Fitting a Nanobody to a DNA Repair Protein Domain

A phenylalanine stands out at this site, one of two side by side on a helix, with a glycine-containing loop just beyond it and the chain's tail nearby. It belongs to our target, a methylated-DNA-[protein]-cysteine S-methyltransferase DNA binding domain-containing protein. Every structure and binding effect here comes from calculation, and none from experiment.

The target's sequence: MEQGTFTDQVYQVVARIPYGRVATYGQIAFFIGAPRSARQVGNALSHTPSFLSLPCHRVVNRLGRTAPGWTEQRRLLEGEGVSFRENGTVDLARSLWRPEE

The starting nanobody: QVQLQESGGGLVQPGGSLRLSCTASESTRGIVVMGWYRQISGKERELVARIIRIIDRIDYSDSVKGRFTITRDNTKNTVYLQMNSLKRGDTAVYYCNAGLWRRGIESEIWGQGTQVTVSS

The two are predicted to dock like this:
Amino acid sequence: MEQGTFTDQVYQVVARIPYGRVATYGQIAFFIGAPRSARQVGNALSHTPSFLSLPCHRVVNRLGRTAPGWTEQRRLLEGEGVSFRENGTVDLARSLWRPEE
Amino acid sequence: QVQLQESGGGLVQPGGSLRLSCTASESTRGIVVMGWYRQISGKERELVARIIRIIDRIDYSDSVKGRFTITRDNTKNTVYLQMNSLKRGDTAVYYCNAGLWRRGIESEIWGQGTQVTVSS
């Protein structure tokens, strides 16, 4: 495993997502200087070792949709106070991580 | 609109040094990544060095590791590229690049480029 790799950078950003906030795959890609690599961010997160205990549930797509097939993701986010719209997507206007403070 | 102003390019002999500067026209609060790319004549633009602000990480391309150093002055909205032990293969146009993120809106910003020429 190469040090300073794309996957390691993705994991480091995901670890910084605050409780009660979400980030998008594209946002993470943009933050690490790889703006066209949102799919690769998704791939890295799908292979996350469980021992890292990363808050992967806090990552959604650009429309605020949770990962397909991960039925618990919404419940985890709602437990953190994240609002969902009626169409089942996260209300990004309210819950998107804004680290520029 | 944020603009990037580069300086410090020029002509230098092999083994010499140059320091490039890139200043953003406004506060860097929304800049999440900033760094330098270069375009060697006849080749595609390539990463030289970048600072990933969110995780406090610096990436260097393999071709410049150990010779180039990127630093950031948070008080001056400026990044620097110290280029030591320059080689003829470092001859290129060097571009400052920044990723601005605000309220979910992404903007990629490029400087005009500054020529670095390594020649005896």

Residues are numbered sequentially along each chain, without an antibody numbering scheme. Edited residues always belong to the binder, and the residues they touch to the target. Each step alters the template, meaning the best design so far.

What happens if we begin with I54F and E106Y together? In CDR2, Ile54 rests against the target's Phe31, Trp97 and Pro99 and hydrogen-bonds through its backbone to Arg16; in CDR3, Glu106 leans on Phe30. The pair is predicted to be severely damaging, and the template stays. No reliable binding arrangement emerges. Either ring may be too bulky, but we cannot say which.

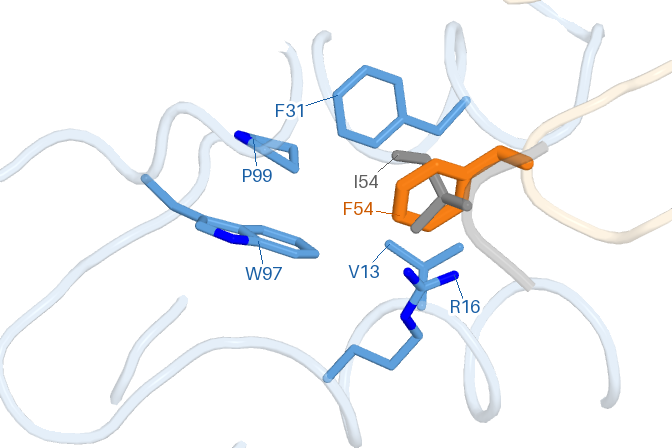
I54F near the target's Arg16, Phe31, Trp97 and Pro99, with the old side chain gray, the new one orange and target residues blue. Dashes in these pictures mark polar contacts in a single prediction; some don't hold up in repeat predictions, and the text doesn't count them.

How about two lysines in CDR3, G99K and R102K? Gly99 only grazes the target's Phe30, and Arg102 its Glu100. This design is superior by the score and becomes the template. Lys99 lies against Phe30, Gly33 and Pro35, while Lys102 remains peripheral, and several contacts shift elsewhere. Lysine's long hydrocarbon stem plausibly covers surface that glycine left bare, though this step does not separate the edits.

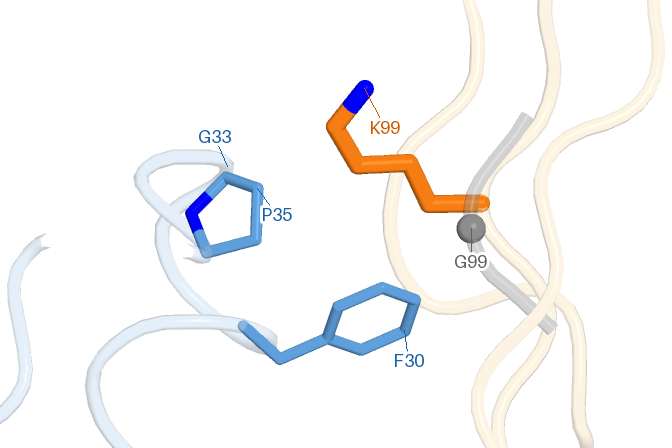
G99K beside the target's Phe30, Gly33 and Pro35.

What does R57H do in CDR2, where Arg57 forms a salt bridge with the target's Asp8 and touches Gln9? It is predicted to be tolerated, with no real gain, so the template stands. His57 hydrogen-bonds to Gln9 instead, suggesting that the salt bridge is replaceable.

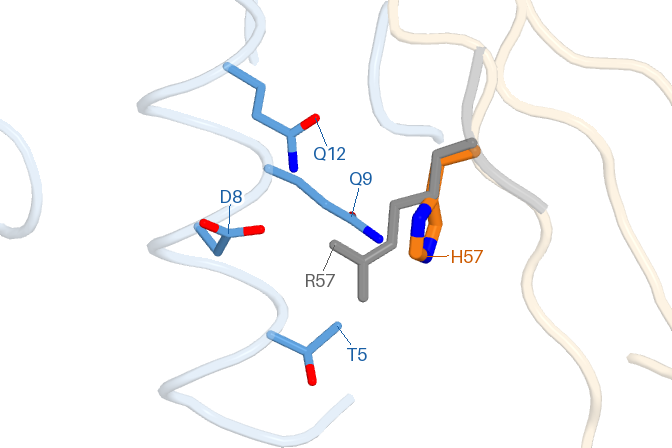
R57H with the target's Asp8, Gln9 and Gln12.

And G30N, in CDR1, where Gly30 just brushes the target's Glu100? The variant is far inferior by the score and is dropped. It finds no dependable pose. So faint a contact cannot explain that; perhaps the loop has little room for asparagine.

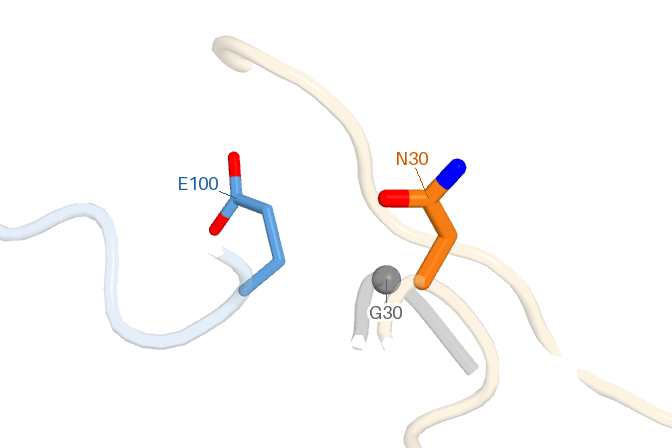
G30N near the target's Glu100.

What if W101F shrinks an aromatic ring in CDR3? Trp101 spreads across the target's Gln27, Phe30, Phe31, Leu96 and Glu100. The edit is predicted to be advantageous, giving us a new template. Phe101 keeps Gln27 and Phe31 and picks up Arg98 and Pro99. The binder's Arg103 no longer sits close to the like-charged target Arg98, although it loses a salt bridge to Glu101, and the binder's Arg29 loses a hydrogen bond. The smaller ring may fit more comfortably between helix and tail.

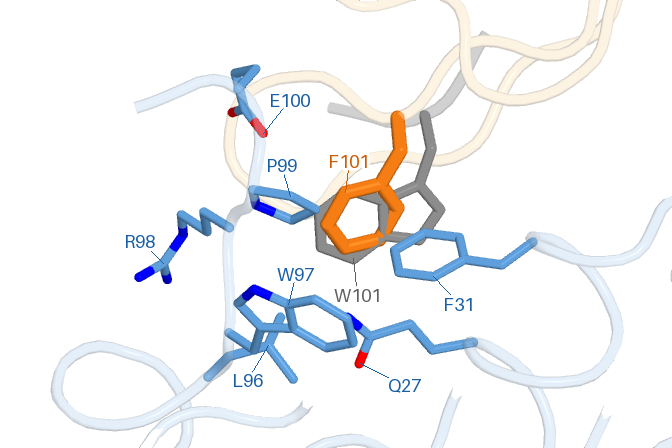
W101F among the target's Gln27, Phe31, Leu96, Arg98, Pro99 and Glu100.

How do the hydrophobic edits R29V and G104L fare together? Arg29 in CDR1 hardly meets the target's Glu100, and Gly104 in CDR3 skims Leu96 and Arg98. They are predicted to be very damaging, and neither is kept. Val29 stays marginal, while Leu104 presses on Leu96 and Arg98. Added contact is no guarantee, then: the cost may lie in lost glycine flexibility, or in removing a positive charge near the acidic tail.

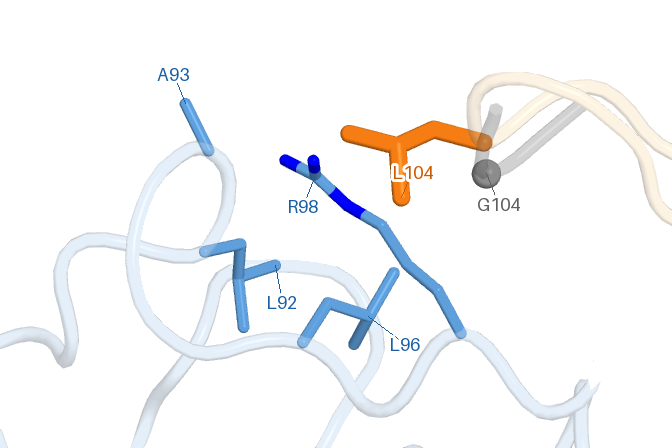
G104L facing the target's Leu96 and Arg98.

What does G30N do on the present template, where Gly30 has no consistent target contact? Again the result is far inferior by the score, and we set it aside. Asn30 merely brushes the target's Glu100. The same result in two backgrounds points to a constraint within CDR1, though the contacts do not reveal one.

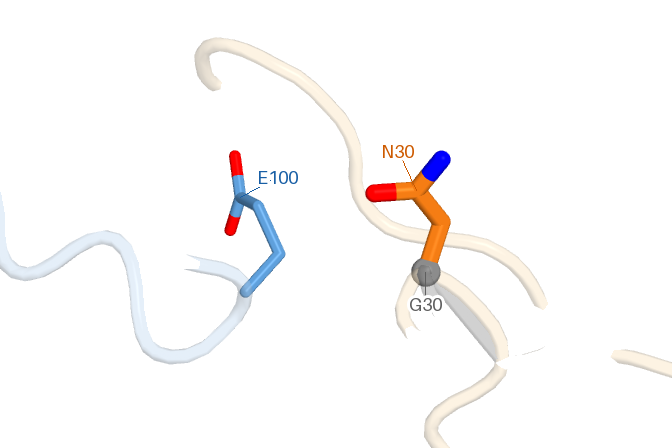
G30N on the newer template, near the target's Glu100.

What about making a CDR3 residue small and polar with L100S? Leu100 has only glancing contact with the target's Phe30. The score is essentially unchanged, as is the template. Ser100 is just as marginal, so this side chain probably contributes little.

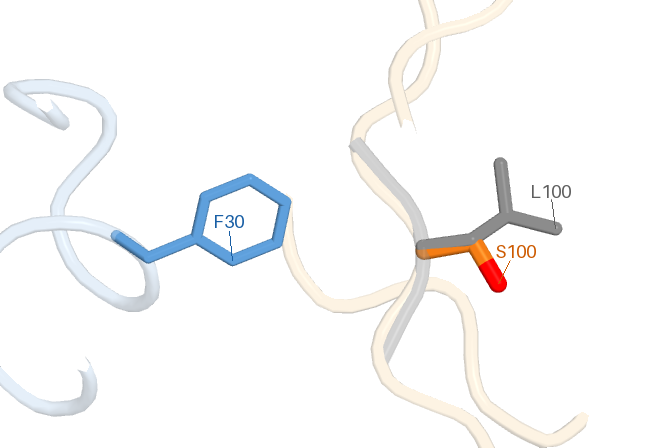
L100S near the target's Phe30.

Now what of R50W with L100I? Arg50 in CDR2 hydrogen-bonds to the backbone of the target's Ile32 and Gly33, and Leu100 still grazes Phe30. The pair is predicted to be tolerated but does not displace the template. Trp50 scarcely reaches Ile32, and Ile100 behaves like leucine. Those hydrogen bonds appear dispensable, perhaps because water serves an exposed backbone equally well.

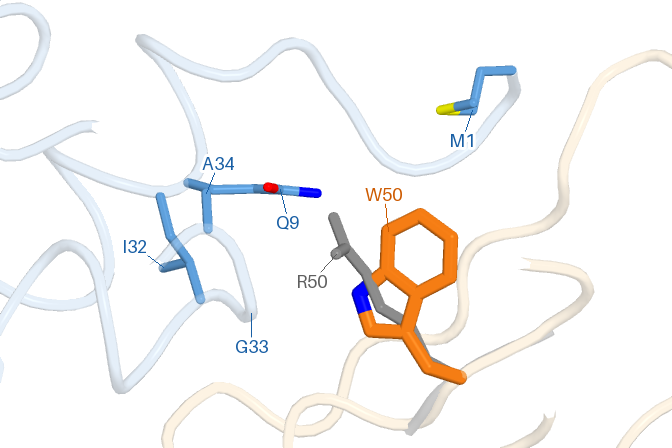
R50W beside the target's Ile32 and Gly33.

What follows from I55S and E106L? Ile55 in CDR2 nestles against the target's Gln9, Val13 and Gln12, and Glu106 rests on Phe30. By the score this design is greatly inferior, and it is discarded. The model cannot place it with confidence. Serine would give up a nonpolar contact with the helix, but the leucine could also be responsible.

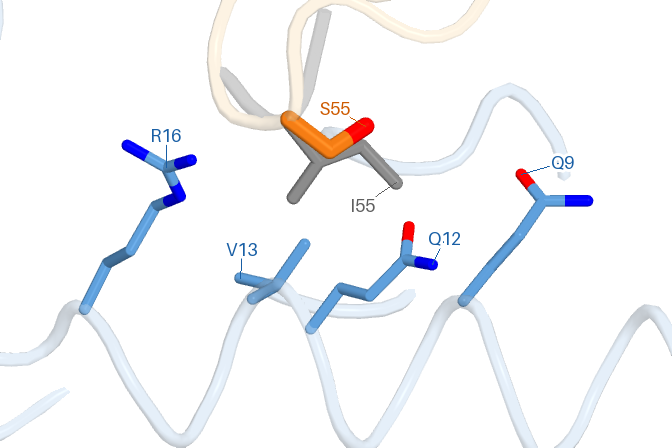
I55S at the target's Gln9, Gln12 and Val13.

And if I55Y alone puts a larger residue against that same trio of Gln9, Gln12 and Val13? It is predicted to be strongly damaging, so Ile55 stays. Once more there is no trustworthy pose. Taken with the previous step, this suggests a spot sized for a compact aliphatic side chain.

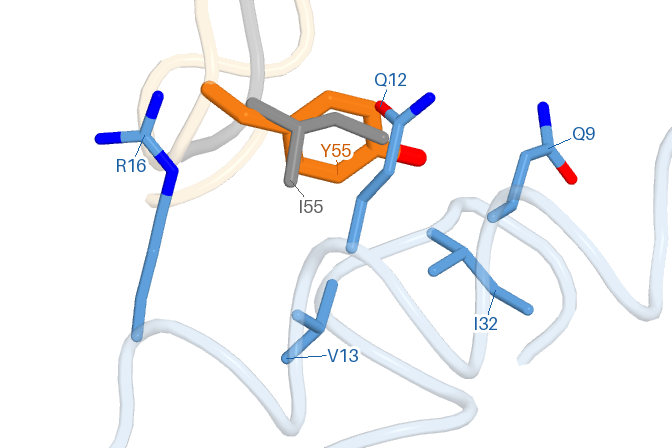
I55Y with the target's Gln9, Gln12, Val13 and Arg16.

What comes of pairing I52S with K99L? Ile52 in CDR2 touches the target's Ile32, and Lys99 covers Phe30, Gly33 and Pro35. The variant is level with the template by the score and is not adopted. Ser52 hydrogen-bonds to the backbone of Phe31, Leu99 retains all three of lysine's partners, and a few contacts appear elsewhere. Position 99 seems to need hydrocarbon more than charge, although the edits could offset each other.

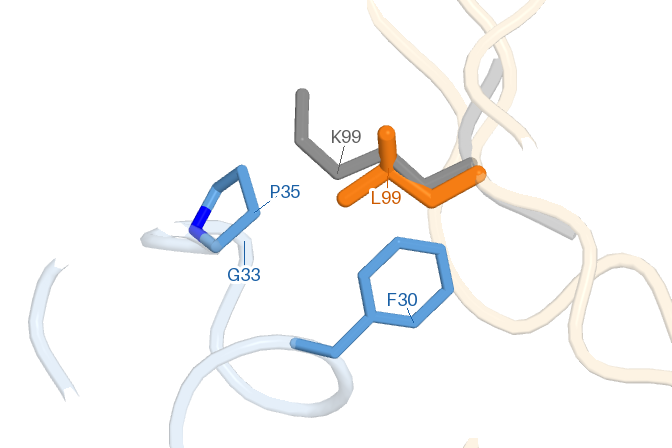
K99L against the target's Phe30, Gly33 and Pro35.

How does CDR1 respond to G30E and V33A? Gly30 has no regular partner, while Val33 sits on the target's Gly33. The combination is predicted to be heavily damaging and goes no further. No convincing complex forms. Glutamate might crowd the loop or repel the target's Glu100, and alanine might leave a gap; the causes remain entangled.

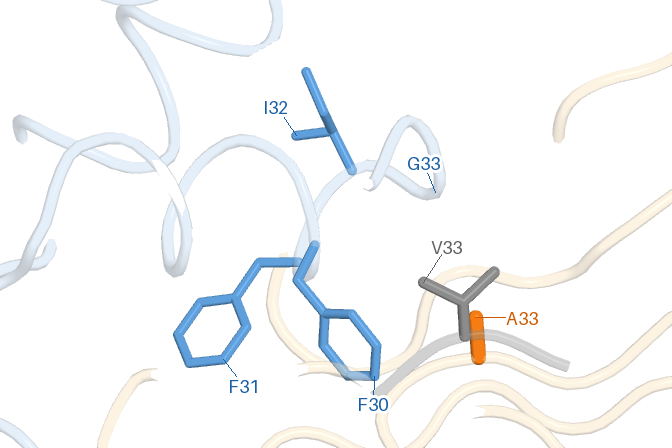
V33A, laid onto the earlier design's pose, near the target's Phe31, Ile32 and Gly33.

What about G30S together with R50V? Gly30 again lacks a steady contact, and Arg50 bonds to the backbone of the target's Ile32 and Gly33. The result is superior by the score, and both edits enter the template. Ser30 lightly touches Glu100, and Val50 makes no lasting contact. The contacts do not account for the gain. A small serine might steady CDR1, or valine might suit the nanobody's own strand, and neither is tested alone.

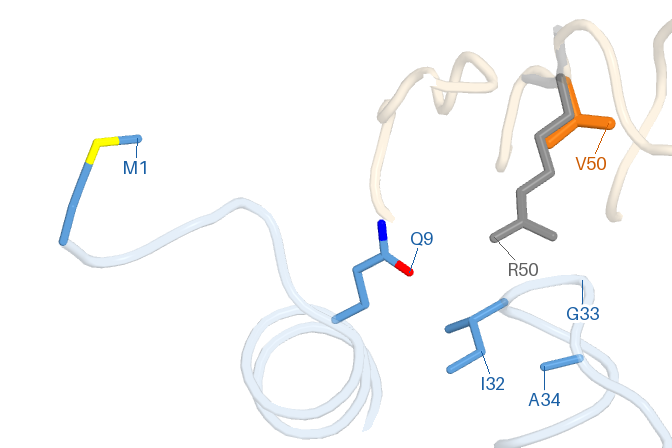
R50V near the target's Ile32 and Gly33.

Next, what does G104E do where Gly104 skims the target's Leu96 and Arg98? It is inferior by the score, so the glycine remains. Glu104 does rest on Leu96 and form a salt bridge with Arg98. Since leucine here also added contacts in a poorer design, the loop may depend on glycine's backbone freedom.

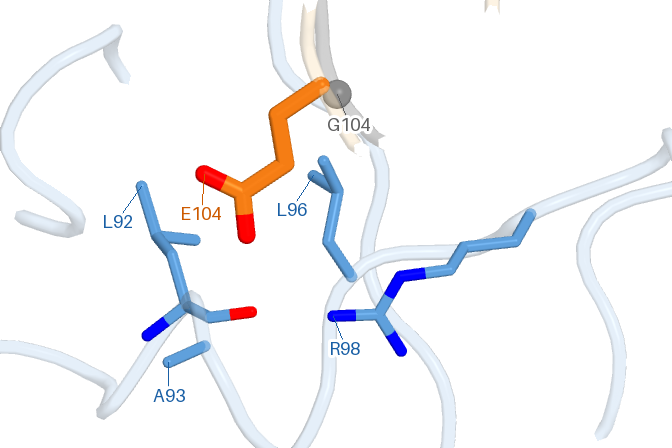
G104E with the target's Leu96 and Arg98.

What if K102R restores the original arginine, where Lys102 just reaches the target's Glu100? The reversal is predicted to be tolerated, without benefit, and we keep lysine. Arg102 is equally peripheral. This suggests that G99K supplied the gain when the two lysines arrived together.

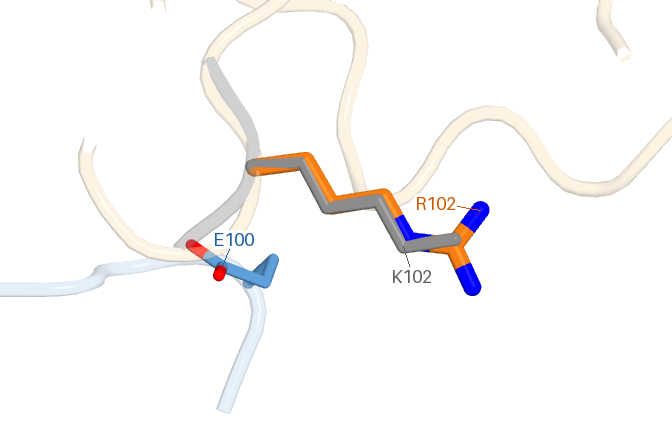
K102R near the target's Glu100.

What happens with S30E and F101L? Ser30 brushes the target's Glu100, and Phe101 lies against Gln27, Phe31 and Pro99. The pair is predicted to be badly damaging, and the template holds. No credible pose is found. Leucine lacks the flat aromatic face, but glutamate at position 30 has accompanied such a loss before, so we cannot single out F101L.

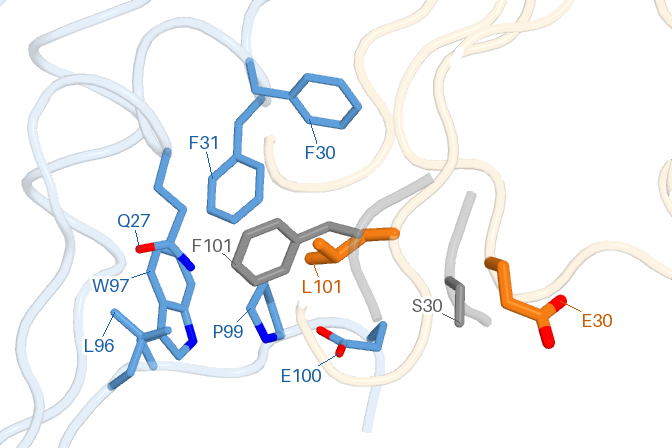
F101L and S30E with the target's Gln27, Phe31, Pro99 and Glu100.

The best design therefore carries G30S, R50V, G99K, W101F and R102K. It is far superior to the start by the score, and its interface is predicted with confidence.

Its sequence: QVQLQESGGGLVQPGGSLRLSCTASESTRSIVVMGWYRQISGKERELVAVIIRIIDRIDYSDSVKGRFTITRDNTKNTVYLQMNSLKRGDTAVYYCNAKLFKRGIESEIWGQGTQVTVSS

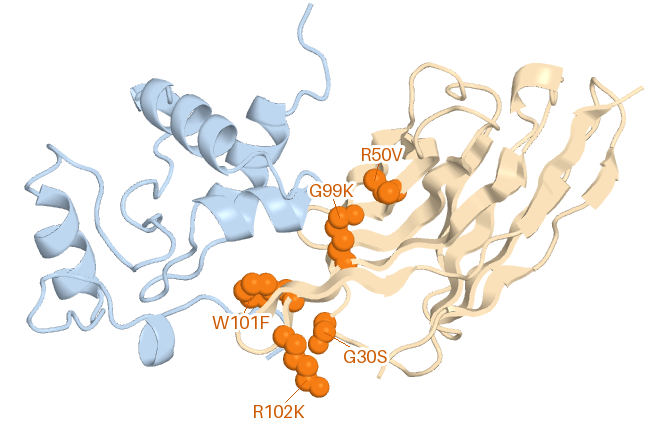
The whole final complex, with the target pale blue, the binder pale orange and side chains that differ from the start as orange spheres.

So what does this target want? The predictions favor close nonpolar cover for its Phe30, Phe31 and the adjoining loop. On the binder, that means phenylalanine in preference to tryptophan at 101, a substantial hydrocarbon stretch such as lysine's or leucine's at 99, and the retained valines at 32 and 33. They favor keeping Ile54 against the target's Phe31, Trp97 and Pro99, and Ile55 against its Gln9, Gln12 and Val13. Modelled hydrogen bonds from the binder's Arg57 and Asp59 to those glutamines, and from its Arg29 and Arg103 to the acidic tail, complete the rim.

Binder positions 50, 57, 100 and 102 appear to allow some variety. The predictions favor glycine or serine at 30 and glycine at 104, and argue against asparagine at 30 or tyrosine at 55. Glutamate at 30, phenylalanine at 54 and replacements for Glu106 deserve caution, though they were tried only in pairs. Here, an extra contact or salt bridge is not enough to make a design better by the score.